# Mutations in an antibody Fv directed at glucose-6-phosphate isomerase

The binder covered a surface of β-strands and adjoining loops on glucose-6-phosphate isomerase from the TACK group, where charged, polar and nonpolar side chains lay close together. All structures and binding effects described here came from computation, not measurement.

Target sequence: MWSIIESEKIPFSSYPKGVSSIKRILEQKTVGSRRFTGFGLLEIPPGGIFPQHTHPDREEIYYVLSGSGTIMIEDKEMEAKEGLTIYVPGEFPHGMRNQTDKPLIVLFVHALV

Starting Fv: VH: QVQLQESGAEVMKPGASVKISCKATGYTFTDYMMEWVKQRPGHGLEWIGEIIPKSGKAYYNEKFKGKATFTADTSSNTAYMQLSSLTSEDSAVYYCARGQTGLRYWGQGTTLTVSS VL: DIELTQSPATLSVTPGDSVSLSCRASQSVYNYLHWYQQKSHESPRLLIKYATTLMSGIPSRFSGSGSGTDFTLSINSVETEDFGMYFCQQSFRLPMTFGGGTKLEIK

The two are predicted to dock like this:
């Protein structure tokens, strides 16, 4: 069964333990996906963080849609800028910070391993 | 072993500029941000800002915008901080440090004295 | 900016005493609170990250507790090498800020 989802009609909600919000556009349960567990948008306001976390049962892709900041994977810290694609197996701690005066908007995808 | 080696102490006159260096060894310089911290007696520690060595992109605490300028030279694994229009308020020990989630590695500190 | 208030400003103790140093944040920083030791004429040394995680090579007599706005660094049975300054630092929101410090000195 296929689905068409109008992402602009889905609101952002606060993400726990950080200064960020998340829009869950697609969830495995709602569309009946076999492997994809989520697809959505992460918004990190100026000075905000998306806390480091793990998802050992998943692998994740992040794509920076707009803005910039810093990504942390394990102990490494590098620039997150528009167009950056990040693949991370879920057992590795990962998170982001926004040191800029503009929102950092990131697309995420995660799937079962 | 990770080491951050700063340039030596500086004595400067008001209105001058100074450039402090921080040479990194023992790790991949371009994989980590470099932080800069100011310490004055009685004023504690203040975060000045940080630089991403790979891109040269820098972020500043608003308090230090226009005062501090960061650069990095990836060919020599050296980060730099320039302080401009020096005043007596700039007399302090300046540290480079590595890390965002706890500053694990610190330079030895550079003492700057600004006096007439 | 998030203000960190450390107390007491000075703590005078005898080696062997157990002590607690307080750090209070002006707003919640969750667990993004770190503790440093700084001895005279030295750089700060990271003791504890994320409120409770003891750094490798730091003696087990050091421990951290708390979350949100109230944090404590504990030293069980102070040793002579522990005397010096202690700072807390938050990395929850920019600019990163430090507490004013607690001086641990010999009685």
């Amino acid at each position: 069964m296929w689905s068409i989802i109008e992402s602009e009609k889905i609101p952002f909600s606060s993400y726990p333990k950080g200064v960020s919000s998340i829009k869950r556009i697609l969830e495995q349960k709602t569309v009946g996906s076999r492997r994809f567990t989520g697809f959505g948008l992460l918004e990190i306001p100026p000075g905000g963080i998306f806390p480091q976390h793990t998802h050992p049962d998943r692998e994740e892709i992040y794509y920076v849609l707009s803005g910039s900041g810093t990504i942390m994977i394990e102990d490494k810290e590098m620039e997150a800028k528009e167009g950056l694609t990040i693949y991370v197996p879920g057992e590795f701690p990962h998170g982001m910070r926004n040191q800029t005066d503009k929102p950092l908007i990131v697309l995420f995808v995660h799937a079962l391993v | 072993q990770v080491q951050l080696q700063e340039s030596g102490a500086e004595v400067m006159k008001p209105g001058a500029s100074v450039k402090i260096s921080c040479k990194a060894t023992g790790y991949t310089f371009t994989d980590y941000m470099m932080e800069w911290v100011k310490q004055r007696p009685g004023h504690g520690l203040e975060w000045i800002g940080e630089i991403i060595p790979k891109s040269g992109k820098a972020y500043y605490n608003e308090k230090f915008k226009g005062k501090a300028t960061f650069t990095a030279d990836t060919s020599s694994n050296t980060a730099y901080m320039q302080l401009s229009s020096l005043t007596s308020e700039d007399s302090a020990v300046y540290y480079c440090a590595r890390g965002q989630t706890g500053l694990r590695y610190w330079g030895q500190g550079t003492t700057l004295t600004v006096s007439s | 900016d998030i203000e960190l208030t450390q107390s007491p400003a000075t703590l005078s103790v005898t080696p062997g005493d157990s002590v607690s140093l307080s750090c209070r944040a002006s707003q919640s920083v969750y667990n993004y609170l770190h503790w440093y030791q700084q001895k005279s004429h030295e750089s700060p040394r990271l003791l504890i990250k994320y409120a409770t995680t003891l750094m490798s090579g730091i003696p087990s007599r050091f421990s951290g507790s708390g979350s949100g706005t109230d944090f404590t660094l504990s030293i069980n049975s102070v040793e002579t090498e522990d005397f010096g300054m202690y700072f807390c630092q938050q990395s929850f929101r920019l600019p990163m800020t430090f507490g004013g410090g607690t001086k641990l000195e010999i009685k």

Binder residues carry the prefix H: (heavy chain) or L: (light chain), and target residues have no prefix. Numbering is sequential along each chain. Each design was built on and compared with the current lead, initially the starting Fv.

## H:T101L

H:T101L was predicted to benefit binding, and the design became the current lead. In CDR-H3, threonine had made no steady target contact, whereas leucine rested against M72. The larger nonpolar side chain probably suited the methionine and reached it more easily. L:F92 and L:L94 also gained contacts with R97.

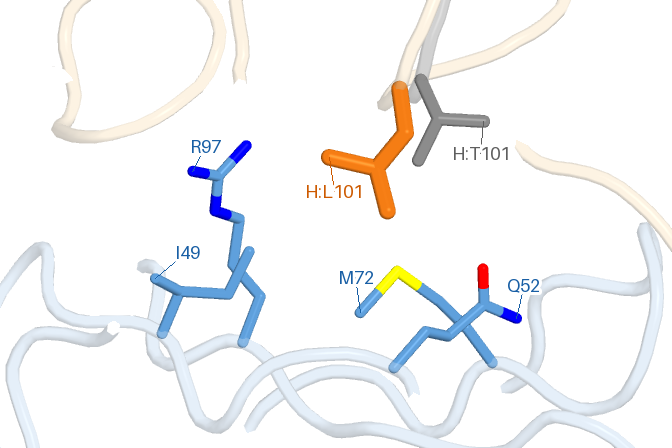
H:T101L near I49, Q52, M72 and R97, with the old side chain gray, the new one orange and target residues blue. These views use one predicted model apiece and draw its polar contacts as dashes; only those that persist from model to model count as bonds in the text.

## H:Y59Q/L:Y32M

Following H:Y59Q/L:Y32M, the modelled complex was far less stable, and the pair was dropped. H:Y59 in CDR-H2 had lain against Q99, and L:Y32 in CDR-L1 against I49 and P51. The mutant could not be placed reliably on the target, so its contacts were unknown. Losing broad aromatic surfaces was a plausible cause, though neither mutation was isolated.

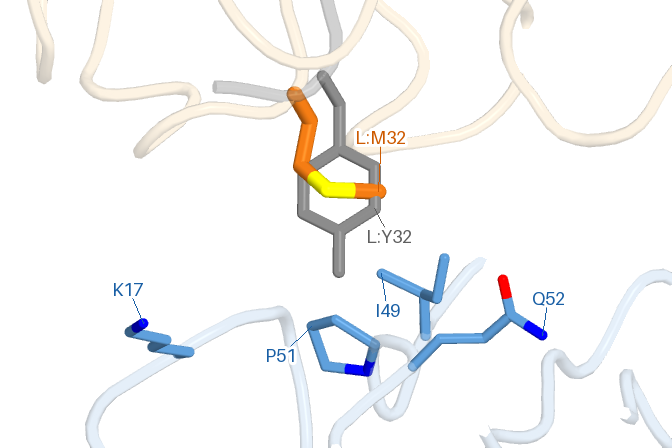
L:Y32M near K17, I49, P51 and Q52.

## L:Y50K/L:S91N

With L:Y50K/L:S91N in place, the Fv was expected to bind worse, and neither mutation was kept. Lysine in CDR-L2 lost the tyrosine's hydrogen bond to Q52 and found no steady replacement. In CDR-L3, asparagine only grazed I49, and the backbone hydrogen bond between L:S91 and R97 disappeared. H:L101 also lost contact with M72.

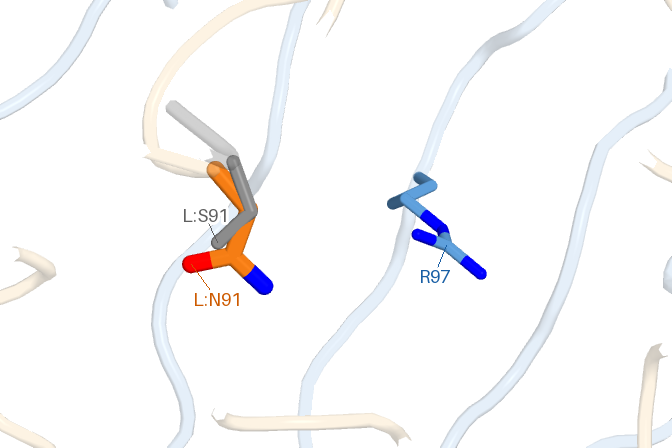
L:S91N near R97.

## H:D31A/H:K57S

Predicted recognition deteriorated sharply with H:D31A/H:K57S, so the current lead stood. Alanine in CDR-H1 preserved the main-chain hydrogen bond with E77 but could not replace the aspartate's salt bridge to K76. In CDR-H2, serine hydrogen-bonded to E79 where lysine had reached S68. The missing charge pair may have mattered, although backbone hydrogen bonds from CDR-H3 and CDR-L3 were also lost.

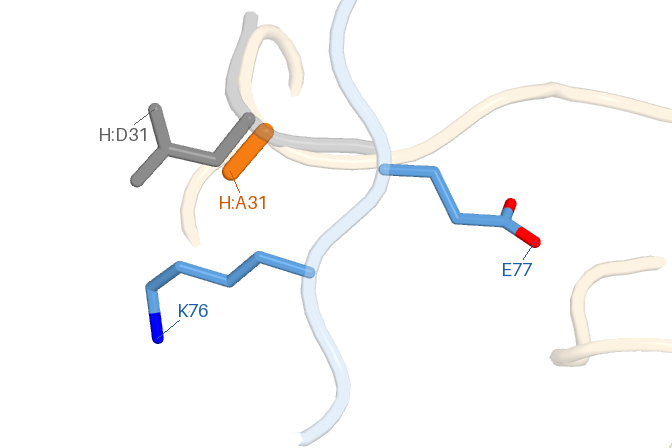
H:D31A near K76 and E77.

## H:Y32E/H:L101V

H:Y32E/H:L101V was predicted to be highly detrimental and was discarded. H:Y32 in CDR-H1 had hydrogen-bonded to D75 and lain against D75 and K76, while H:L101 covered M72. No dependable binding geometry emerged for the mutant. Glutamate may have been repelled by D75, and valine may have been too short to reach M72.

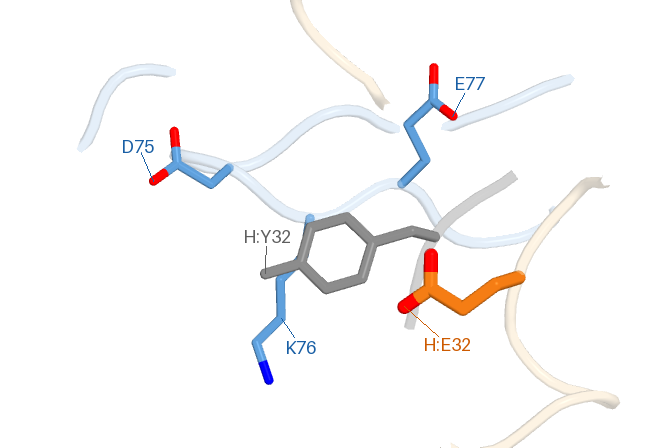
H:Y32E near D75, K76 and E77.

## H:R104A/L:M96R

After H:R104A/L:M96R, the computed complex was much less stable, and the design was set aside. Neither arginine nor alanine at H:104 in CDR-H3 contacted the target steadily. In CDR-L3, a methionine that had brushed R97 gave way to a positive charge close to it. Repulsion was a likely explanation, but an indirect effect of H:R104A could not be excluded.

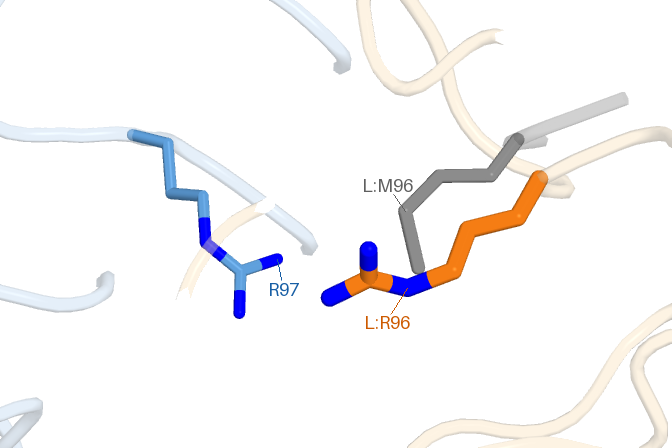
L:M96R near R97.

## H:Y32L/L:L94W

Carrying H:Y32L/L:L94W, the Fv was expected to bind about as well as the current lead, which was retained. Leucine at H:32 exchanged the tyrosine's contacts with D75 and K76 for packing against E77. Tryptophan in CDR-L3 kept the main-chain bond with G47 and the contact with Q99, but leaned on G47 instead of R97. Either both mutations were tolerated or their effects cancelled.

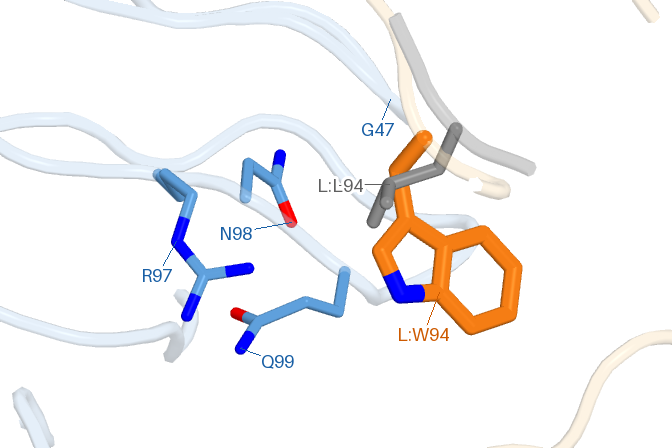
L:L94W near G47, R97, N98 and Q99.

## H:M33L/L:F92L

Predicted recognition improved with H:M33L/L:F92L, and both mutations joined H:T101L in the current lead. In CDR-H1, methionine had contacted T70 and made a backbone hydrogen bond to E77, whereas leucine packed against E77. Leucine in CDR-L3 stayed on G18 and V19 but gave up I49 and a backbone bond to R97, suggesting that an aliphatic side chain sufficed there. Elsewhere, H:E50 gained a salt bridge with R97, and H:Q100 switched hydrogen bonds from E77 to Q52 and E74. These mixed changes did not clearly explain the gain.

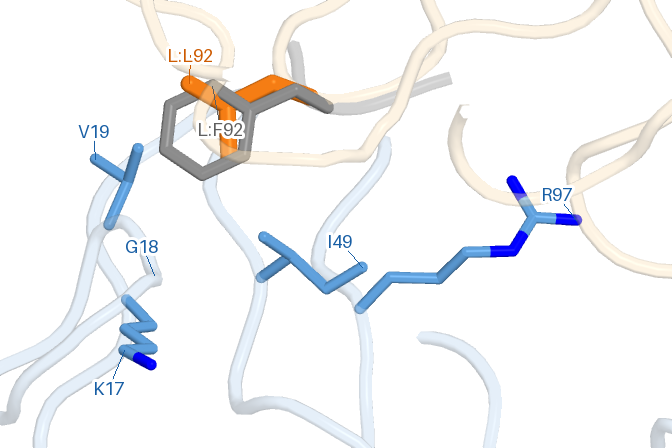
L:F92L near K17, G18, V19, I49 and R97.

## H:E50W

H:E50W was computed to be strongly detrimental to binding and was rejected. The CDR-H2 glutamate had formed a salt bridge with R97 and a hydrogen bond to Q99. The mutant's position on the target was uncertain, but a bulky, uncharged ring probably removed these interactions and crowded a polar site.

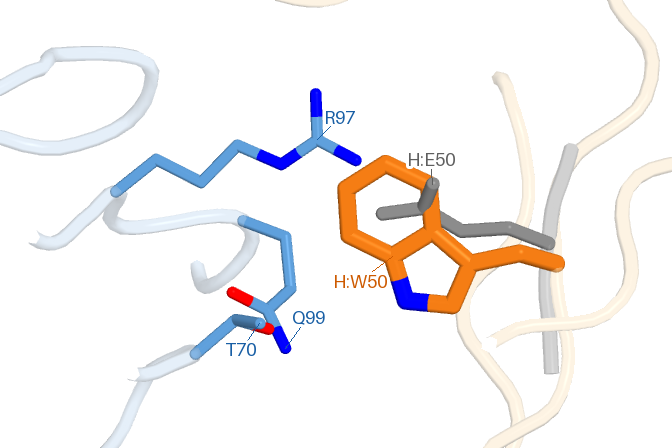
H:E50W near T70, R97 and Q99.

## H:I52F/L:M96L

Following H:I52F/L:M96L, the modelled complex was more stable, and both mutations were carried forward. Isoleucine in CDR-H2 had contacted only E79, while phenylalanine spread across T70, M78 and E79, consistent with a flat ring fitting the strand surface. Leucine at L:96 just reached R97, where methionine had lacked a steady contact. H:R98 gained a salt bridge with D75, and H:E50 lost its bridge with R97.

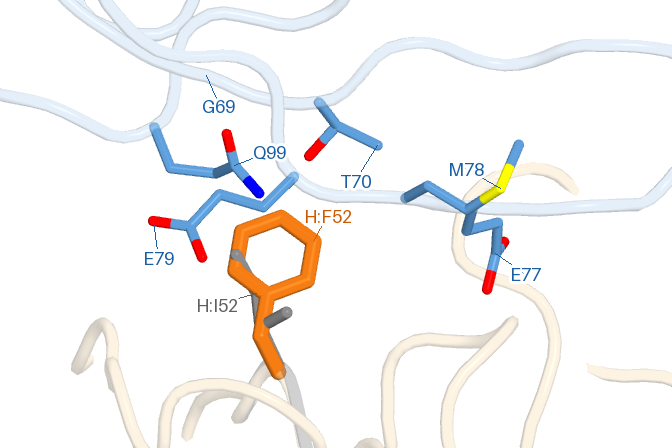
H:I52F near G69, T70, E77, M78, E79 and Q99.

## L:S91M

With L:S91M in place, the Fv was predicted to bind worse, so serine stayed. Like asparagine earlier, methionine made only glancing contact with I49 and lost the backbone hydrogen bond to R97. H:Q100 also disengaged from R97. Larger side chains here may have disturbed the arrangement of the loops around that arginine.

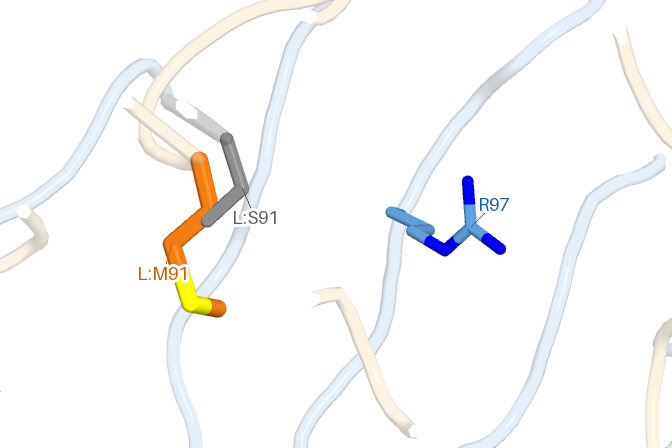
L:S91M near R97.

## H:F52I

Computed recognition deteriorated on the reversion H:F52I, and phenylalanine was retained. Isoleucine again touched only E79, leaving T70 and M78, and the bridge between H:R98 and D75 was lost. Because L:M96L remained, this design isolated a benefit of phenylalanine, probably from its wider coverage.

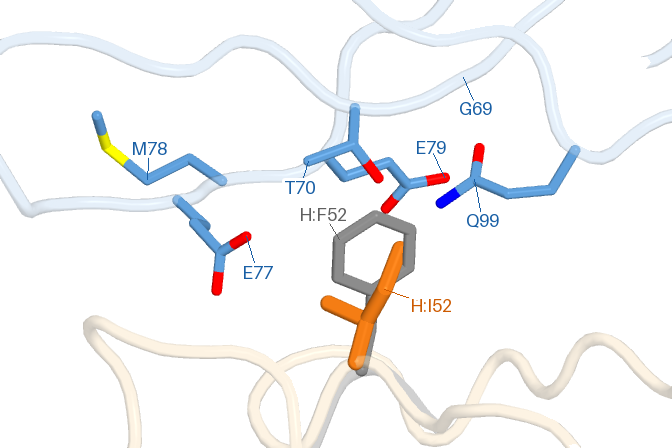
H:F52I near G69, T70, E77, M78, E79 and Q99.

## L:L92K

L:L92K was predicted to be very detrimental and was not adopted. Lysine still touched V19 but lost the leucine's contact with G18 and its backbone hydrogen bond to R97. This patch had accommodated both phenylalanine and leucine, so the cost plausibly came from placing a positive charge against a nonpolar surface near R97.

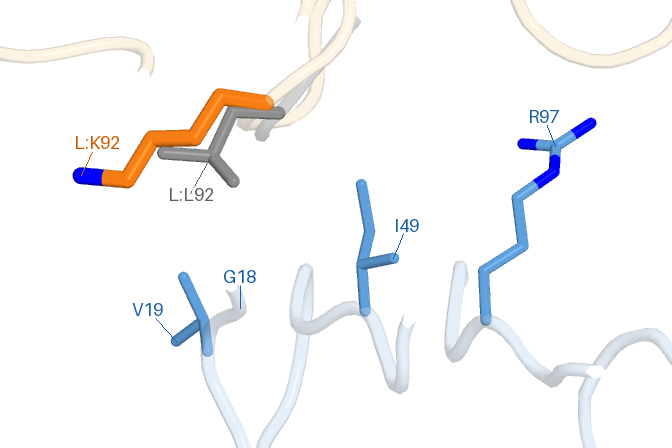
L:L92K near G18, V19, I49 and R97.

## H:Y59F

After H:Y59F, the modelled complex was about equally stable, and the current lead was unchanged. Phenylalanine lay against Q99 and T100 just as tyrosine had, suggesting that the hydroxyl contributed little.

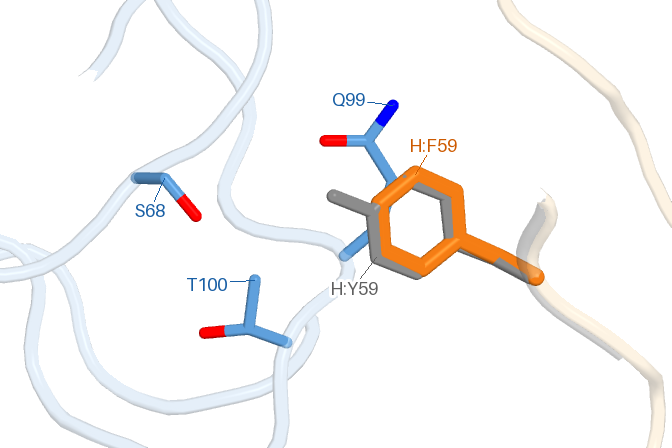
H:Y59F near S68, Q99 and T100.

## H:R98T

With H:R98T, the Fv was expected to bind worse, and arginine was kept. The short, neutral threonine in CDR-H3 made no steady target contact, whereas arginine had paired with D75. Loss of that salt bridge probably contributed, along with lost contacts between H:Q100 and R97 and between H:L101 and I49. New bridges from H:E35 and H:E50 to R97 evidently did not compensate.

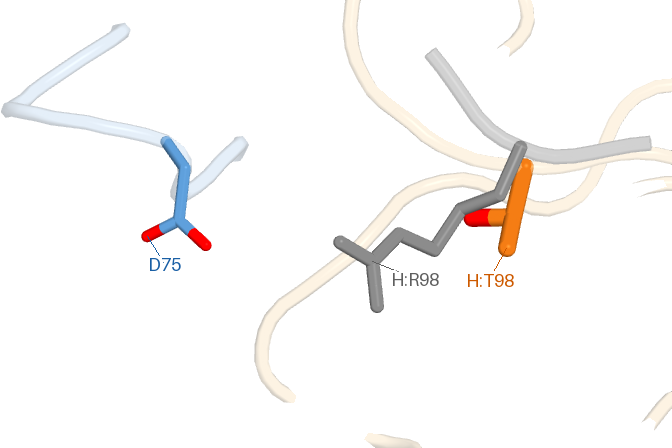
H:R98T near D75.

## H:M33L/H:I52F/H:T101L/L:F92L/L:M96L

The best design overall combined these five mutations. It was predicted to bind far better than the starting Fv, and its interface was modelled with confidence.

Final Fv: VH: QVQLQESGAEVMKPGASVKISCKATGYTFTDYLMEWVKQRPGHGLEWIGEIFPKSGKAYYNEKFKGKATFTADTSSNTAYMQLSSLTSEDSAVYYCARGQLGLRYWGQGTTLTVSS VL: DIELTQSPATLSVTPGDSVSLSCRASQSVYNYLHWYQQKSHESPRLLIKYATTLMSGIPSRFSGSGSGTDFTLSINSVETEDFGMYFCQQSLRLPLTFGGGTKLEIK

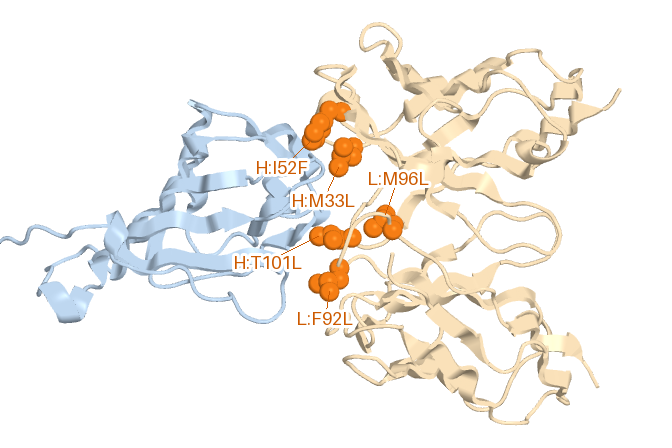
The final complex, with the target pale blue, the binder pale orange and side chains that differ from the start as orange spheres.

On this target, the predictions favored nonpolar packing by leucine at H:101 on I49 and M72, phenylalanine at H:52 across T70, M78 and E79, and a hydrophobic residue at L:92 on G18 and V19. Either tyrosine or phenylalanine served at H:59. The leucines at H:33 and L:96 were introduced only in pairs, so their own value remained unknown.

The predictions also favored complementary polar partners: arginine at H:98 for D75, glutamate at H:50 near Q99 and R97, and a small serine at L:91 beside R97. Paired mutations gave less direct support for aspartate at H:31 opposite K76 and for the tyrosines at L:32 and L:50.

The changes to avoid were added bulk at H:50 or L:91, positive charge at L:92 and, less certainly, like charges at L:96 beside R97 or at H:32 beside D75. A new salt bridge to R97 appeared in both better and worse designs, so it was not by itself a sign of stronger predicted binding.